An aspartate sits in a loop beside a patch of largely hydrophobic strands, placing a negative charge at the edge of this binding site. The target is a cupin domain-containing protein from Actinomycetota, possibly one domain of a longer chain.

Target sequence: MTTTARATQQHEDERVRVTRWDFEPGESTGRHVHEHDYVVVPVVDGRTSVITPDGTVTASELRAGESYARPAGGEHEVVNAGTSPLAFVEIELK

Starting minibinder, 69 residues: QSVEEELKEARKIARRVIDRTYEEAREELIKRGASEKEFKELEELKEALFNLVVSLIREILERRAKEAN

Predicted structure:
Amino acid sequence: MTTTARATQQHEDERVRVTRWDFEPGESTGRHVHEHDYVVVPVVDGRTSVITPDGTVTASELRAGESYARPAGGEHEVVNAGTSPLAFVEIELK
Amino acid sequence: QSVEEELKEARKIARRVIDRTYEEAREELIKRGASEKEFKELEELKEALFNLVVSLIREILERRAKEAN
Repeated sequence: MTTTARATQQHEDERVRVTRWDFEPGESTGRHVHEHDYVVVPVVDGRTSVITPDGTVTASELRAGESYARPAGGEHEVVNAGTSPLAFVEIELK
Repeated sequence: QSVEEELKEARKIARRVIDRTYEEAREELIKRGASEKEFKELEELKEALFNLVVSLIREILERRAKEAN
């Protein structure tokens, strides 16, 4: 059983939703679908495992200051694969 | 709405996100009596990240506009 990371909604209106995610080691977002294109803003350096519905696990490294974008439509689960707390902010463009 | 008009609003959100994200880091610098150089470095990182986030949002908006046309 994977413990769920904390999601904090920082802002939402008709155009944008902003969510901060905080993970202790091993915590997970749970499986979810991104309905909107989004930008990721890592808060600290860390490592993630991204798990897709077919069970594929892809490792990634996040670095504070190195933001990136992803298209809408992905379904996945994100896990803190590191040994320290991890955090990032997602800016969804509705 | 044009990409430029939508981006205008998105820049406001990006500014808020970046400032909020680094607020705790700035407060920590204040608490430990950090040097003027450390504060300057933090502000430079915030500006670089703000510009990057805005550029990423612009890319998304421009892609959507091309797909709509």

All structures and effects on binding here are computed predictions, not measurements. Each mutant is compared with the working design, the best so far, and only favorable edits carry forward. Residues belong to the binder unless marked as the target's.

Problem: What does E6N do in helix 1?

Solution: It is computed to be neutral. E6 only grazes target R15, and asparagine makes no lasting contact, so the negative charge seems to contribute little.

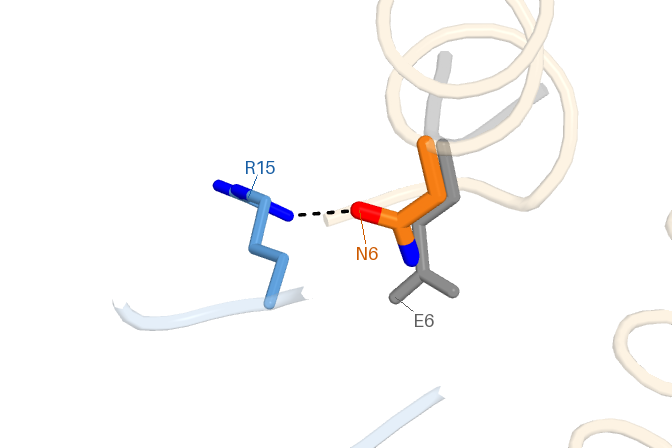
E6N beside target R15, with the old side chain gray, the new one orange and target residues blue. The close-ups each come from a single predicted structure, whose polar contacts are dashed; the text counts only contacts that most of the models share.

Problem: How does R64L fare in helix 2?

Solution: This edit is computed to be strongly unfavorable. R64 forms a salt bridge with target D37, hydrogen bonds to the backbone of target L93 and K94, and rests against that same leucine. A leucine side chain can make none of these polar bonds, which may be why the mutant has no reliable predicted placement.

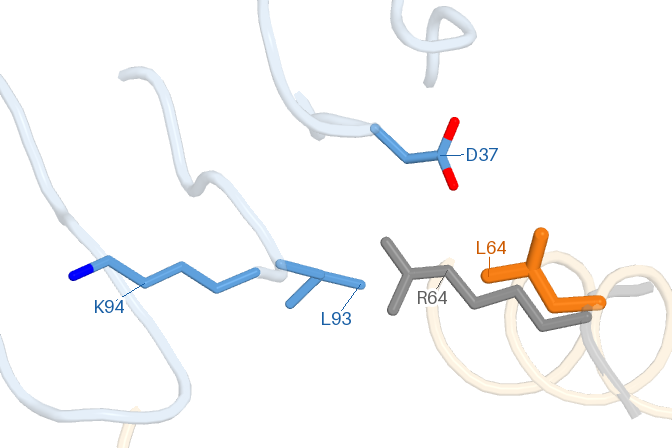
R64L with target D37, L93 and K94.

Problem: What follows from Y22L in helix 1?

Solution: The change is computed to be unfavorable. Y22 lightly brushes target G65, while leucine holds no contact, and E24 gains a salt bridge with target R20. These contacts do not readily explain the decline.

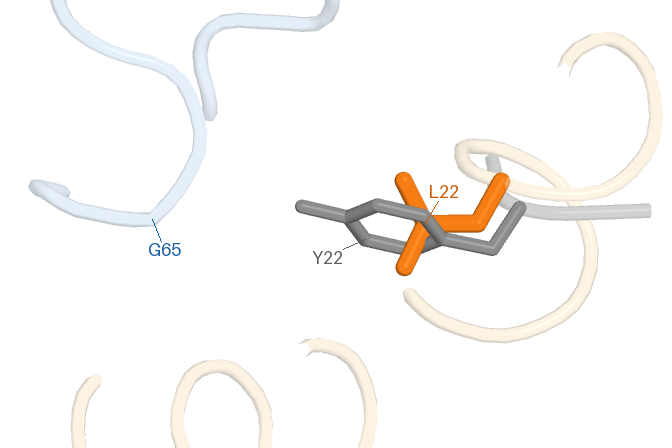
Y22L near target G65.

Problem: What is the effect of V53S in helix 2?

Solution: It is computed to be strongly unfavorable. V53 lies just within reach of target V39, V41, S67 and I91, and with serine the binder's position becomes uncertain. Burying a hydroxyl among mostly nonpolar neighbors is probably costly, even where direct contact is light.

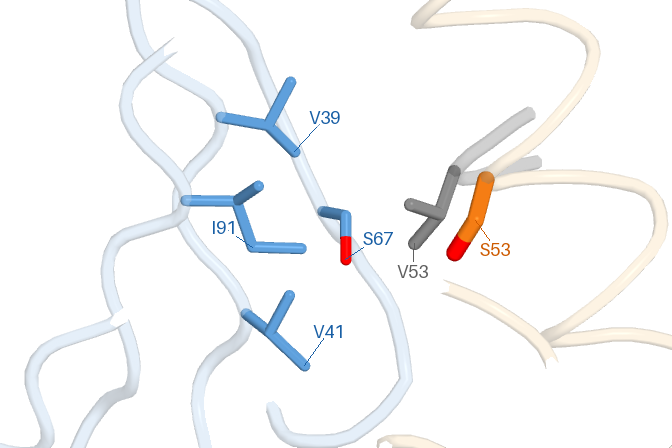
V53S with target V39, V41, S67 and I91.

Problem: How does the design respond to I13S in helix 1?

Solution: Serine here is computed to be highly unfavorable. I13 lies against target H11, whereas the mutant cannot be placed with confidence. A small polar side chain likely removes the nonpolar surface that covers the histidine ring.

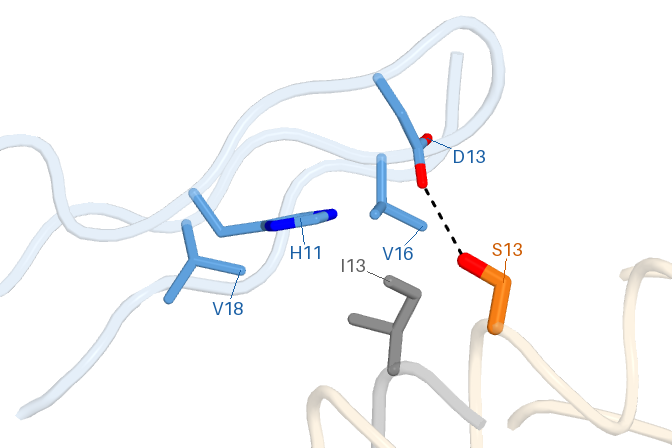
I13S with target H11, D13, V16 and V18.

Problem: What happens with E6R in helix 1?

Solution: The charge reversal is computed to be unfavorable. Where glutamate skimmed target R15, arginine brings a like charge close, and repulsion may be why the binder shifts. T21 trades target V43 for target V41 and V89, and Y22 also meets target V41. Meanwhile R20 leaves target Q10, and L49 leaves target G65.

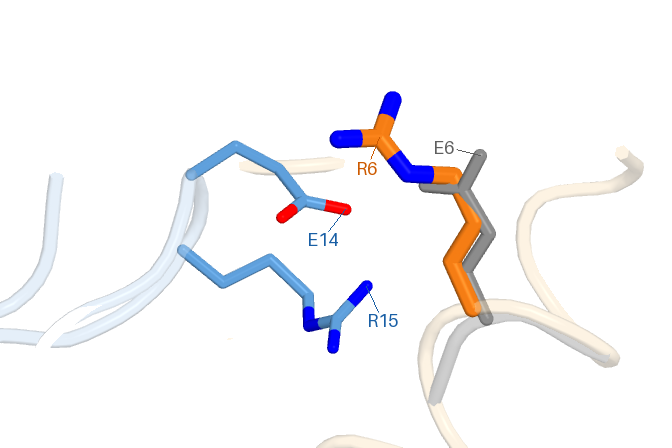
E6R beside target E14 and R15.

Problem: What does I60V do in helix 2?

Solution: It is computed to be strongly unfavorable. I60 nestles against target D37 and L93. Valine is just one carbon smaller, yet no dependable binding arrangement emerges, suggesting that this spot must be closely filled.

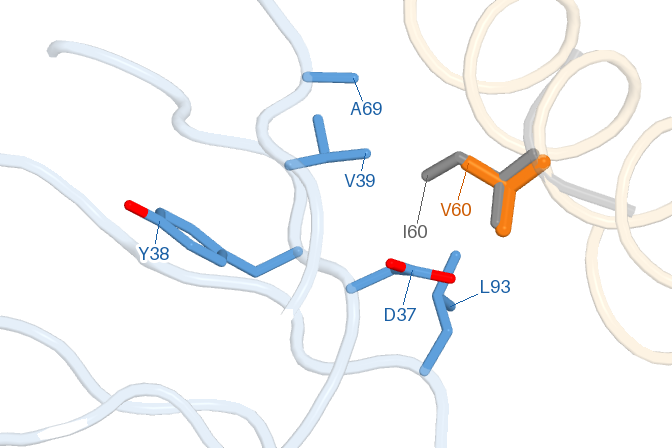
I60V with target D37, Y38, V39, A69 and L93.

Problem: How does R64V fare in helix 2?

Solution: Valine is computed to be highly unfavorable. It cannot reproduce arginine's bonds to target D37 and the backbone of target L93 and K94, and the complex is left poorly defined. Both nonpolar replacements point to a need for arginine's reach and polar tip.

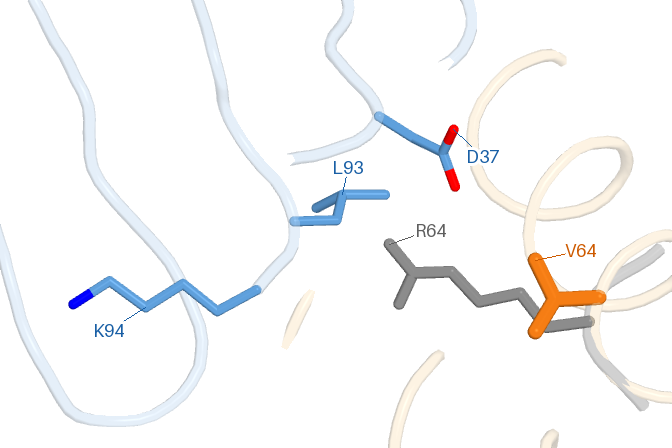
R64V with target D37, L93 and K94.

Problem: What comes of T21V in helix 1?

Solution: The swap is computed to be neutral. Threonine and valine have similar shapes, and both lean on target V43, so the hydroxyl appears dispensable.

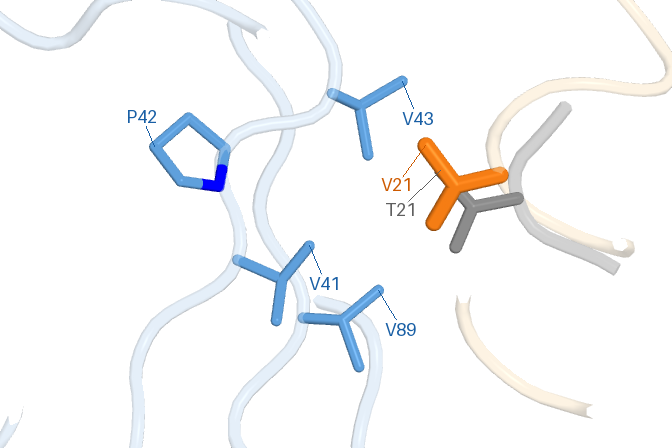
T21V with target V41, P42, V43 and V89.

Problem: What about T21F at the same position?

Solution: This one is computed to be strongly unfavorable. Threonine fits against target V43, but phenylalanine leaves the binder without a convincing placement. Since valine is tolerated, the likely trouble is the ring's bulk.

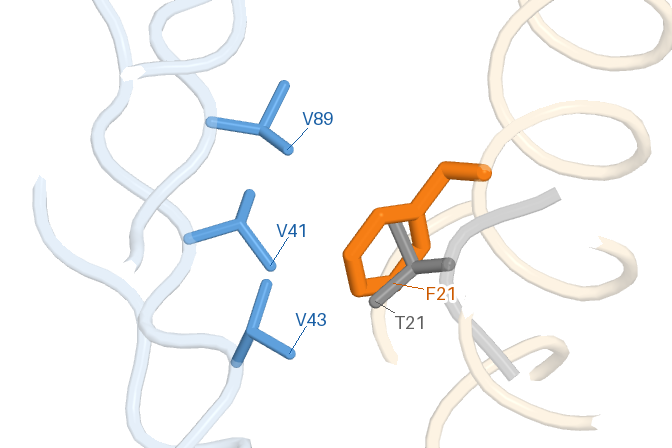
T21F with target V41, V43 and V89.

Problem: What is the effect of R20S in helix 1?

Solution: It is computed to make no real difference. Binder R20 rests on target Q10, which serine hardly reaches, so that contact seems to matter little.

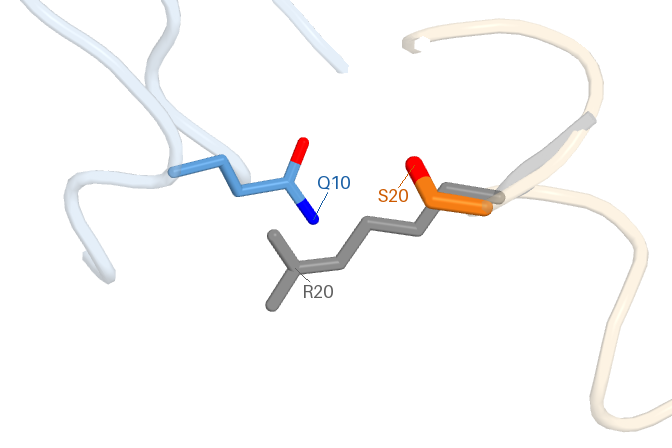
R20S beside target Q10.

Problem: How does the design respond to R16L in helix 1?

Solution: The edit is computed to be favorable and joins the working design. R16 only grazes target H11, and leucine has no persistent partner, so contacts do not explain the gain.

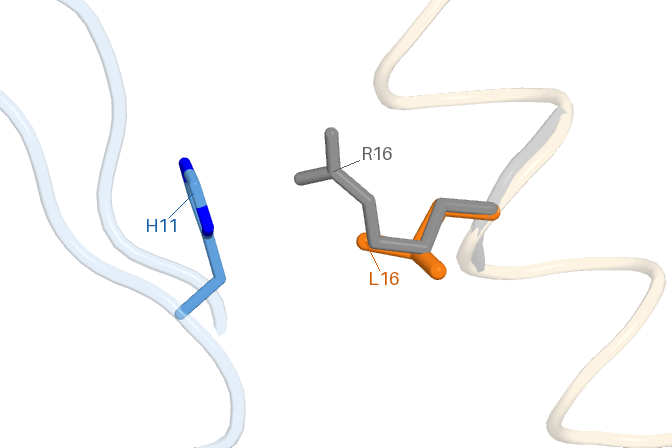
R16L near target H11.

Problem: What happens with L49H in helix 2?

Solution: Histidine is computed to be strongly favorable, and the working design now carries R16L/L49H. L49 simply sits against target G65. H49 keeps that contact and adds hydrogen bonds to the target's G65 backbone and S67, plausibly anchoring this loop through polar groups that leucine cannot satisfy. Elsewhere, E9 meets target R15, V17 meets target V41, and E24 forms a salt bridge with target R20, while L56 loses target A69.

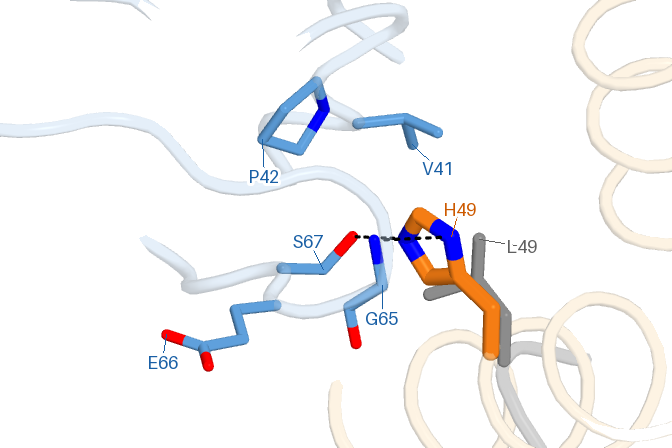
L49H with target V41, P42, G65, E66 and S67.

Problem: What does I13V do in helix 1?

Solution: It is computed to be neutral. In the working design I13 presses on target H11 and V16, and valine retains both. Taken with the serine mutant, this suggests that nonpolar character matters more here than exact length.

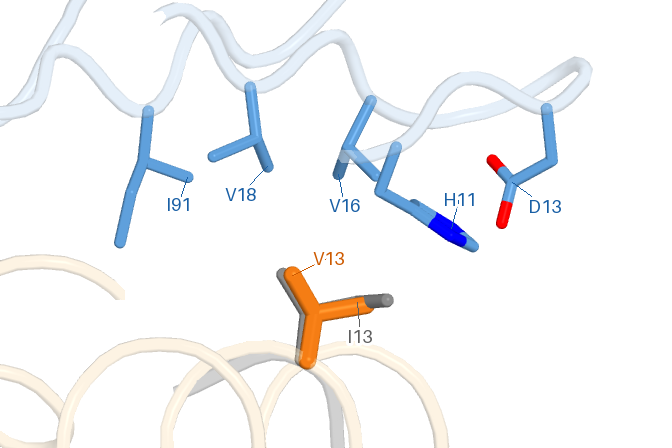
I13V with target H11, D13, V16, V18 and I91.

Problem: What follows from Y22N in helix 1?

Solution: Asparagine is computed to be unfavorable. Tyrosine's faint contacts with target A64 and G65 disappear, H49 loses its hydrogen bond to the target G65 backbone, and E9 parts from target R15. Since leucine also fares worse, the aromatic ring may support the interface indirectly.

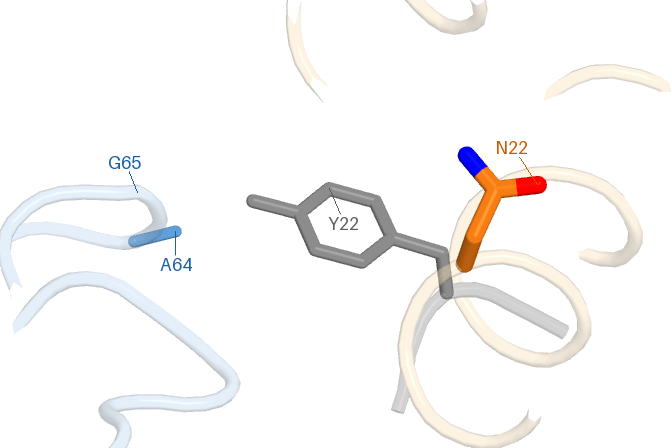
Y22N near target A64 and G65.

Problem: How does R63K fare in helix 2?

Solution: The exchange is computed to be neutral. R63 forms a salt bridge with target D37, whereas lysine keeps the charge without a stable contact. The bridge appears expendable, perhaps because R64 also engages that aspartate.

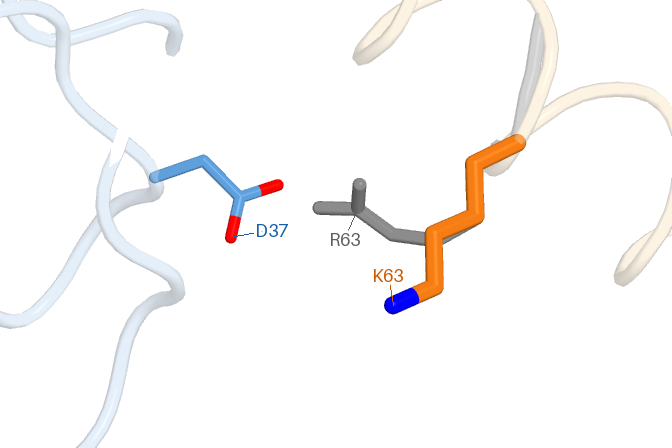
R63K beside target D37.

Problem: What comes of I18V in helix 1?

Solution: It is computed to have little effect. I18 scarcely reaches target V41, and losing that touch with the shorter valine seems to cost nothing appreciable.

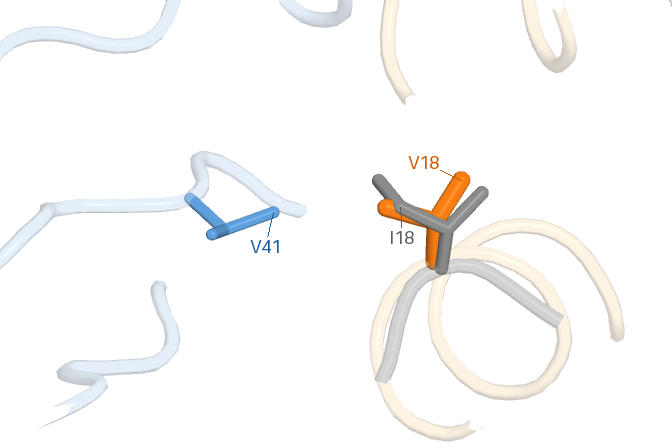
I18V near target V41.

The best design overall is R16L/L49H, computed to be far more favorable than the start, with a confidently predicted interface.

Final sequence: QSVEEELKEARKIARLVIDRTYEEAREELIKRGASEKEFKELEELKEAHFNLVVSLIREILERRAKEAN

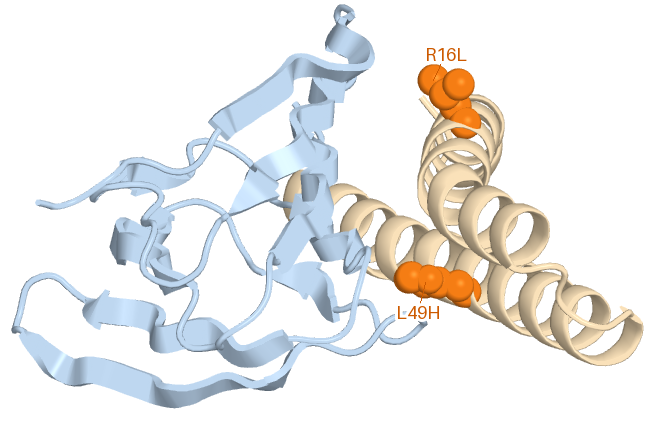
The final complex, with the target pale blue, the binder pale orange and the R16L/L49H side chains as orange spheres.

For this target, the predictions favor two helices that cover the hydrophobic strands and make polar bonds to the neighboring loops. The clearest polar anchors are histidine at 49, bonding to target G65 and S67, and arginine at 64, reaching target D37 and the backbone of target L93 and K94. Packing is best served by a branched nonpolar residue at 13, compact threonine or valine at 21, valine at 53 and isoleucine at 60. Tyrosine at 22 and leucine at 16 are also preferred, for less evident reasons. V17, L52, L56 and I57 supply further modelled packing, though no mutant tests them.

The predictions argue against serine at 13 or 53, a bulky ring at 21, smaller replacements at 22 or 60, aliphatic residues at 64, and a positive charge at 6 beside target R15.